An arginine, its positive charge set among largely nonpolar strand residues, marks this site on the glutathione-dependent formaldehyde-activating protein (GFA) of Alphaproteobacteria. The binder is a nanobody of 121 residues, numbered sequentially rather than by an antibody scheme.

Target sequence: MKSPMTGGCLCGAVRYEASGQPAMQGVCHCRNCQKQAGTAFSMIVGVPEAAVTVSGTPATYIDHGESGNEVRREFCATCGSPLFSKVAAMPGMVFIKAGTLDDTSGFAPAFQVWAKSRQDWIDLGAVPAFDTNPG

Starting binder: QVQLVESGGALVQPGGSLRLSCAASGFTVRNFFMRWYRQAPGKEREWVAGIYLNTDATSYEDSVKGRFTISRDDARNTVYLQMNSLKPEDTAVYYCAKADMETIEDFYLYWGQGTQVTVSS

All structures and outcomes here come from computational prediction, with no experiment behind them.

At the start, the binder's third recognition loop, CDR3, brings Glu105 to that arginine, target Arg73, while CDR1 and CDR2 cover a patch around target Met24, Met90 and Met93. Each candidate makes two substitutions in the working design, the best binder so far.

Computationally, the binder carrying Glu105Ile/Asp106Asn binds far less favorably than the starting design. No reliable pose emerges. Glu105 ordinarily forms salt bridges with target Arg73 and Lys97 and a hydrogen bond to Ser85, none of which isoleucine can supply. Asp106 hydrogen-bonds to the target's Glu66–Ser67 loop, so neutralizing it may add to the loss.

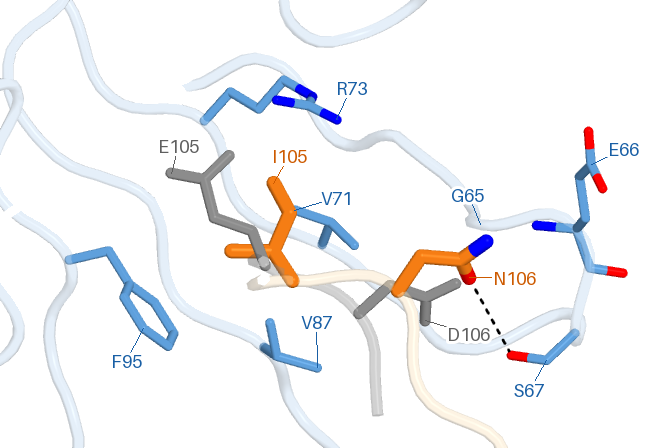
Glu105Ile/Asp106Asn near target Glu66, Ser67 and Arg73, with old side chains gray, new ones orange and target residues blue. In every panel, a dashed line is a polar contact in that particular model; the text counts only contacts that most of the models share.

Arg35Val/Thr103Lys is predicted to weaken binding, and the binder's placement becomes uncertain. Valine cannot reproduce the hydrogen bond from Arg35 to the backbone of target Pro91, and lysine may be too long where Thr103 rests against target Cys30 and Trp114.

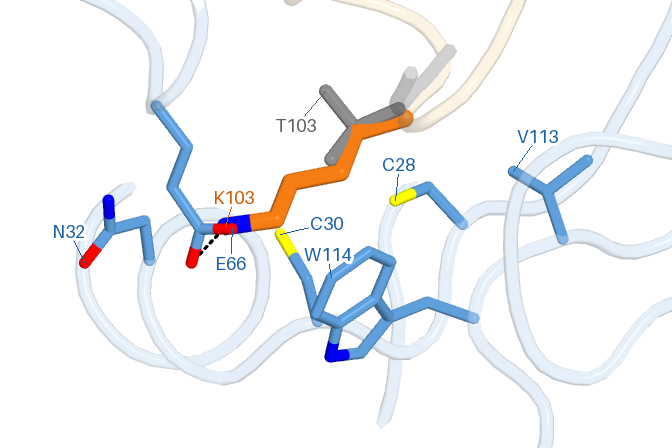
Thr103Lys beside target Cys30, Glu66 and Trp114.

The next candidate, Phe32Leu/Phe107Arg, is expected to bind far more weakly than the working design. Phe32 only grazes target Gly135, whereas Phe107 lies against target Met90 and Phe95. A charge on that nonpolar surface is the likelier cause, though there is no dependable structure to confirm it.

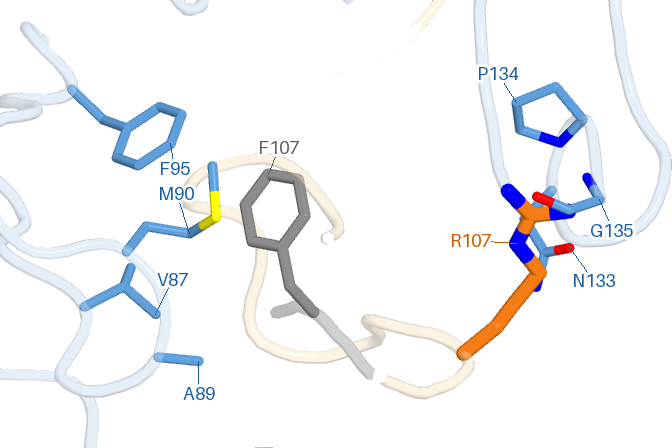
Phe107Arg, laid onto the earlier pose, near target Met90 and Phe95.

In the prediction, the binder carrying Leu53Ala/Glu102Ile compares favorably with the working design. Ala53 gives up leucine's contact with target Met24 and just brushes Ala23. Ile102 keeps the backbone hydrogen bonds to target Trp114 and Asn133, while its side chain meets target Ser67 instead of Glu66. Removing an acid from beside another acid plausibly relieves repulsion, but neither substitution is tested alone. Both are carried forward.

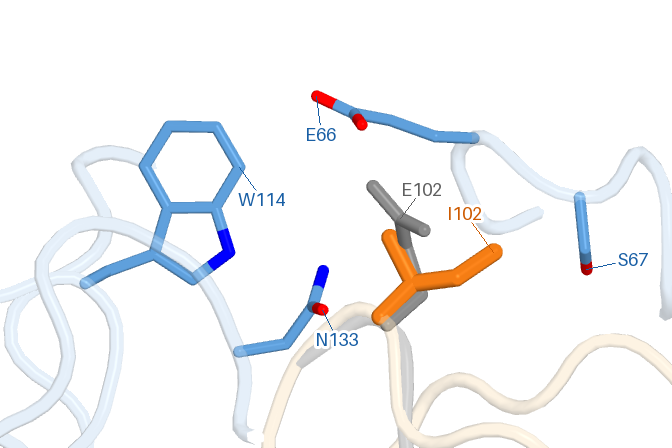
Glu102Ile among target Glu66, Ser67, Trp114 and Asn133.

Phe33Glu/Ala53Ser greatly weakens predicted binding and leaves the complex poorly defined. Phe33 nestles among target Met24, Met90 and Met93, whose flexible, sulfur-bearing chains suit an aromatic ring and offer a carboxylate little in exchange for its water. Ala53 has hardly any contact to lose.

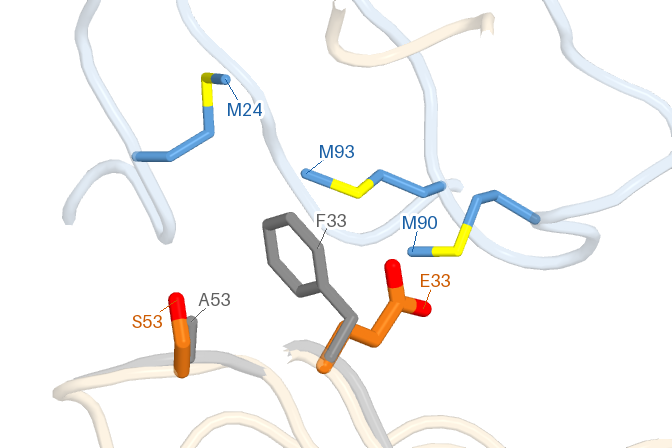
Phe33Glu/Ala53Ser, laid onto the earlier pose, with target Met24, Met90 and Met93.

With Asp100Tyr/Tyr108Val, the binder is expected to bind more strongly than the working design. Tyr100 retains the contact with target Gly135 and adds a hydrogen bond to Asn133. Val108 only skims target Ser67, on which tyrosine leaned. Elsewhere, binder Ala99 regains a contact with target Met90, and binder Ile102 leaves Ser67. The gain cannot be apportioned, and both substitutions join the working design.

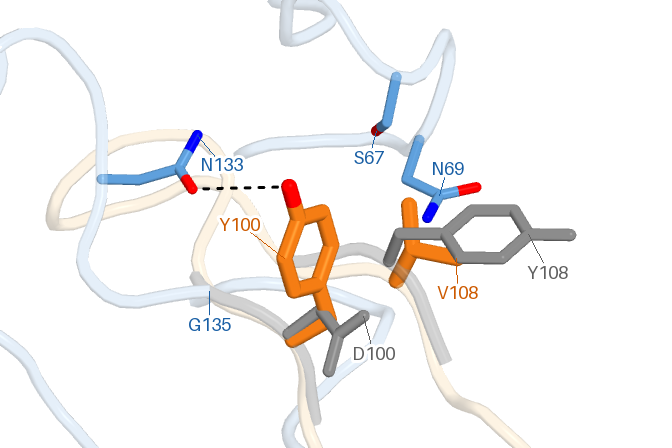
Asp100Tyr/Tyr108Val with target Ser67, Asn69, Asn133 and Gly135.

Computationally, Tyr100Gln/Glu105Thr compares very unfavorably with the working design, and no trustworthy pose results. Threonine is neutral and too short to replace Glu105 between target Arg73 and Lys97. Glutamine also removes the tyrosine that engages target Asn133 and Gly135.

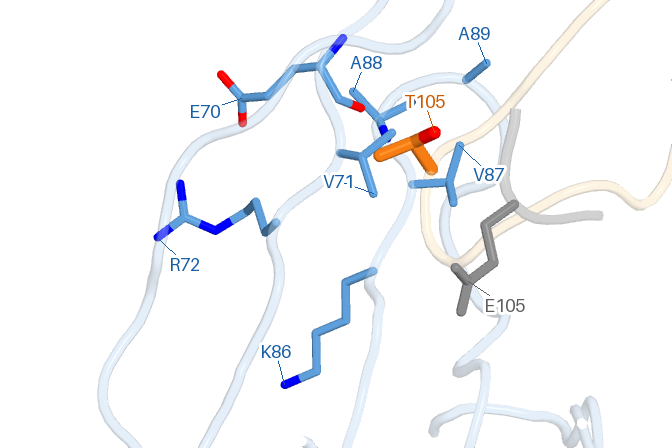
Glu105Thr, laid onto the earlier pose, near target Val71 and Val87.

Phe33Tyr/Ile104Arg is predicted to weaken binding sharply, with the new contacts unresolved. Ile104 fills a hydrophobic pocket lined by target Met24, Gly26, Val27, Cys28, Ile44 and Phe111, an unlikely home for arginine. Tyr33 meanwhile would bring a hydroxyl to the target's methionine patch.

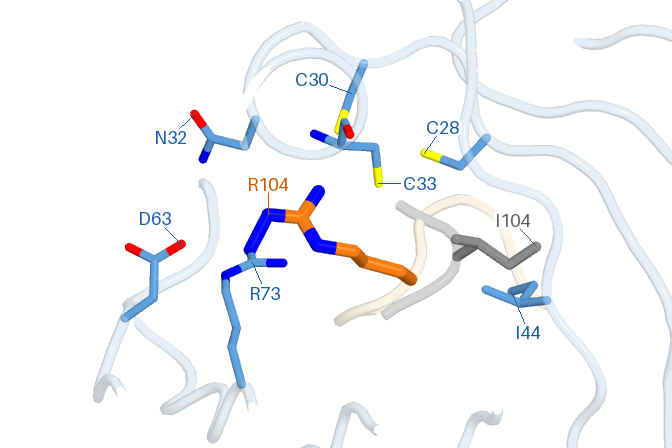
Ile104Arg near target Cys28, Ile44 and Arg73.

The candidate Tyr52Val/Asp106Ser is modelled as binding much more weakly than the working design, and it cannot be placed with confidence. Tyr52 spans target Ala23, Pro48 and Met93 and hydrogen-bonds to the Gly92 backbone, while Asp106 holds the target's Glu66–Ser67 loop. Both replacements are shorter and may fall out of reach.

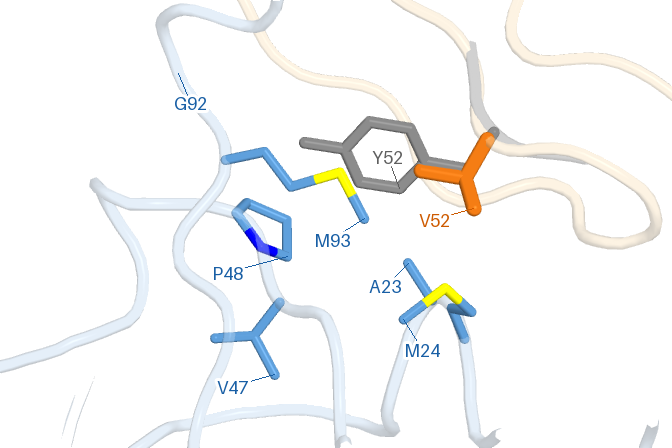
Tyr52Val, laid onto the earlier pose, with target Ala23, Pro48, Gly92 and Met93.

By computation, the binder carrying Arg35Met/Ile104Val binds far less favorably than the working design. Met35 still touches target Met90 but loses arginine's packing and hydrogen bond at Pro91. Val104 keeps target Cys28, Ile44 and Phe111 but no longer reaches Met24, Gly26 or Val27. Neighbors shift too: binder Phe33 leaves Met90, and binder Tyr37 engages Pro91 as binder Trp47 loses it. Modest changes together appear to loosen a close fit.

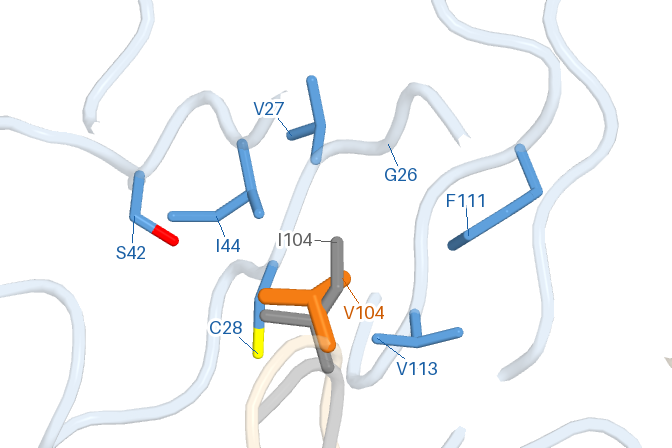
Ile104Val among target Gly26, Val27, Cys28, Ile44 and Phe111.

Thr55Ala/Asp106Thr greatly weakens computed binding and yields no settled pose. Thr55 scarcely meets target Ala23, so suspicion falls on position 106. Asparagine, serine and threonine have now all accompanied large losses there, suggesting that the target's Glu66–Ser67 loop prefers a carboxylate as its hydrogen-bond acceptor.

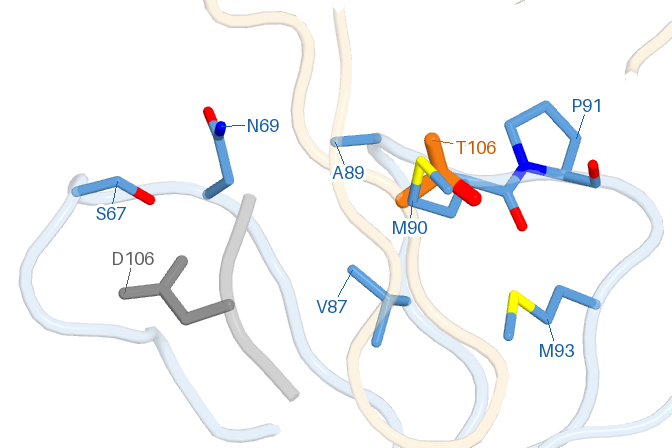
Asp106Thr, laid onto the earlier pose, near target Ser67 and Asn69.

Next comes Ala57Ile/Thr103Arg, expected to bind more weakly than the working design. Ile57 lies against target Ala23 and Pro48, where alanine only brushed Ala23. Arg103 keeps threonine's contacts with target Cys30 and Trp114 and adds a salt bridge to Glu66, and binder Ile104 gains target Val113. These added contacts do not explain the loss, although lysine at 103 also accompanied one.

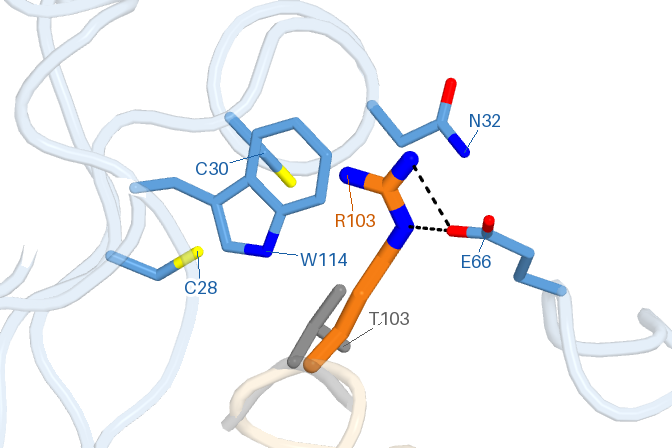
Thr103Arg beside target Cys30, Glu66 and Trp114.

The binder carrying Glu105Thr/Leu109His is computed to bind far less favorably than the working design. Its orientation is uncertain. Leu109 lies at the fringe, just touching target Ala89 and Met90, so the missing salt bridges of Glu105 are the more probable cause.

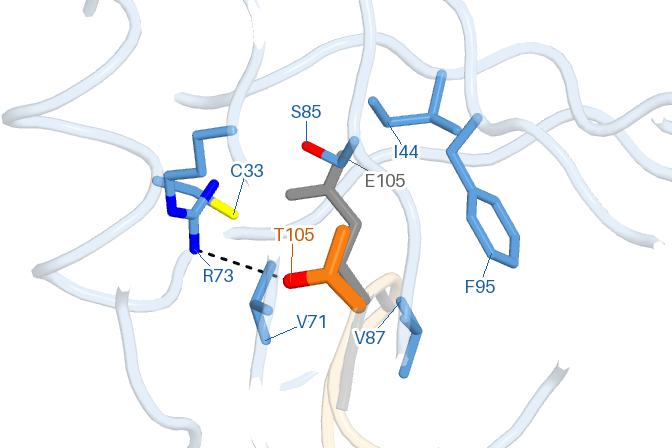
Glu105Thr with target Ile44, Arg73, Ser85 and Phe95.

Ser59Arg/Glu105Phe is predicted to weaken binding severely, and no credible complex appears. Phenylalanine might suit target Ile44 and Phe95, which flank Glu105, but it would leave the target's arginine and lysine without their counter-charge. Arg59 adds bulk where serine only grazes target Pro48 and Gly92.

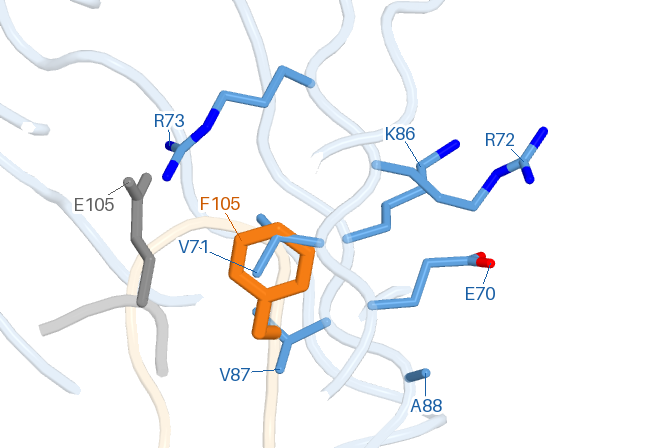
Glu105Phe, laid onto the earlier pose, near target Val71, Arg73 and Val87.

With Ala57Ile/Tyr100Asp, the binder is modelled as binding more strongly than the working design. Ile57 again turns a glancing touch into packing against target Ala23 and Pro48. The restored Asp100 keeps target Gly135 but lacks tyrosine's hydrogen bond to Asn133, and binder Tyr52 loses its bond to target Gly92. Better nonpolar packing may outweigh those losses, which would point to Arg103 as the liability in the earlier Ile57 candidate. Both substitutions are kept.

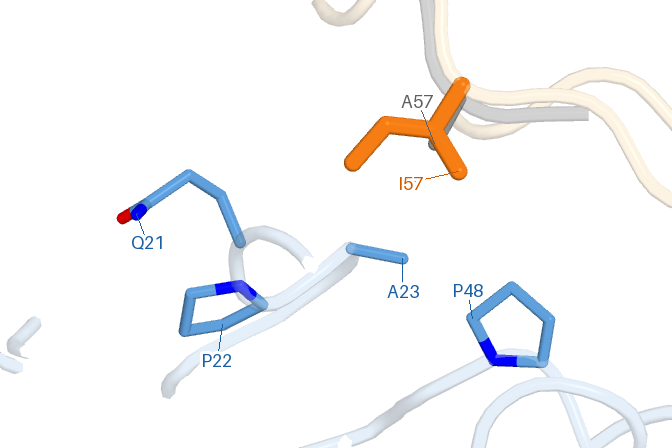
Ala57Ile beside target Gln21, Pro22, Ala23 and Pro48.

Computationally, Ile102Leu/Glu105Leu compares very unfavorably with the working design and gives no reliable pose. Ile102, now against target Glu66, hydrogen-bonds through its backbone, as leucine could in principle. At 105, leucine approximates glutamate's size without its charge, suggesting that filling the space is not enough.

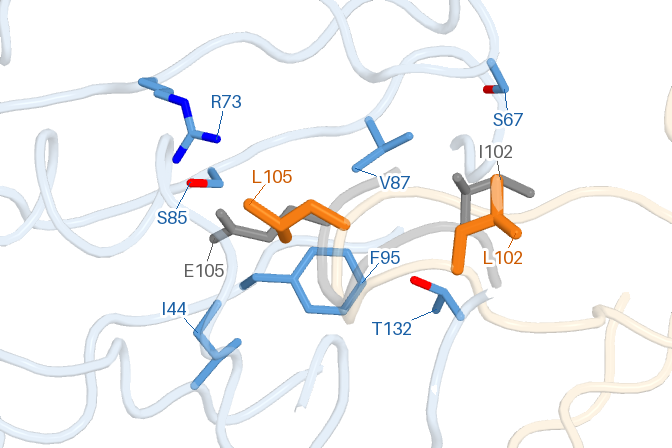
Ile102Leu/Glu105Leu with target Ser67, Arg73, Ser85 and Phe95.

Ile57Tyr/Ile102Val greatly weakens predicted binding. Tyr57 keeps target Ala23 but trades Pro48 for Gln21 and Pro22, hydrogen-bonding to the Gln21 backbone. Val102 retains target Glu66 and Trp114 but loses the backbone bond to Asn133, and binder Asp100 parts from target Gly135. Either leaving Pro48 or loosening the hold on the target's C-terminal tail could be responsible.

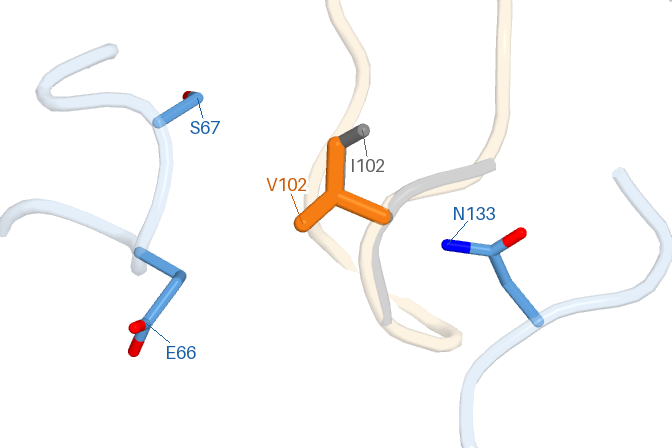
Ile102Val near target Glu66, Ser67 and Asn133.

The candidate Phe33Tyr/Ile57Asp is expected to bind far more weakly than the working design. Its contacts cannot be read with confidence, but both substitutions add polarity at nonpolar surfaces: a hydroxyl by the target's methionines, and a charge where Ile57 covers target Ala23 and Pro48.

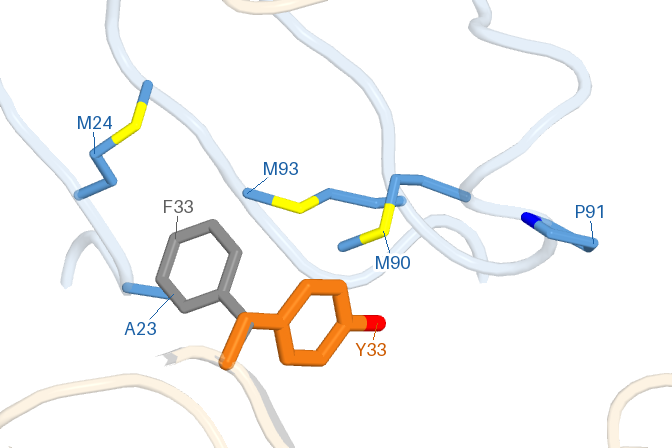
Phe33Tyr, laid onto the earlier pose, with target Met24, Met90 and Met93.

The best design of the series carries Leu53Ala/Ala57Ile/Glu102Ile/Tyr108Val and is predicted to bind far better than the start, with a confidently modelled interface.

Its sequence: QVQLVESGGALVQPGGSLRLSCAASGFTVRNFFMRWYRQAPGKEREWVAGIYANTDITSYEDSVKGRFTISRDDARNTVYLQMNSLKPEDTAVYYCAKADMITIEDFVLYWGQGTQVTVSS

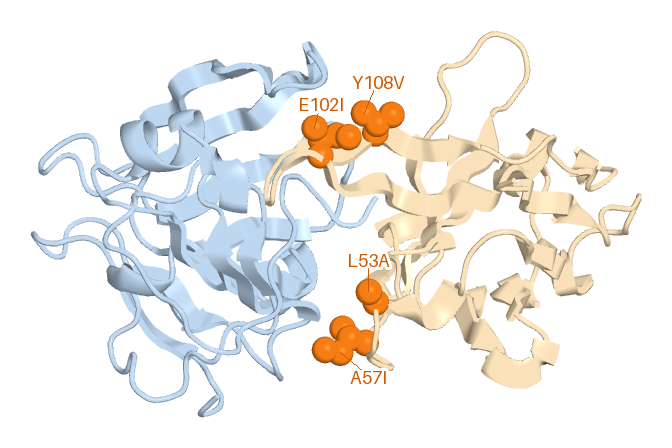
The whole final complex, target pale blue and binder pale orange, with side chains that differ from the start as orange spheres.

The predictions favor a binder anchored through CDR3, although paired substitutions make each single-position preference an inference. The best supported is glutamate at 105, facing target Arg73, Lys97 and Ser85. Around it, they favor isoleucine at 104 to fill the hydrophobic pocket, aspartate at 106 for the target's Glu66–Ser67 loop, phenylalanine at 107 against target Met90 and Phe95, and compact threonine at 103. Isoleucine fares best at 102, with its backbone bonded to target Trp114 and Asn133.

Outside CDR3, they favor Phe33 on the target's methionines, Arg35 bonded to the backbone of target Pro91, and Tyr52 and Ile57 over target Ala23 and Pro48. Smaller side chains are accommodated at binder positions 53 and 108. The changes to avoid are neutralizing 105 or 106, shortening 35, 52 or 104, placing a long cation at 103, and bringing charge or a hydroxyl into the nonpolar contacts at 33, 57, 104 and 107.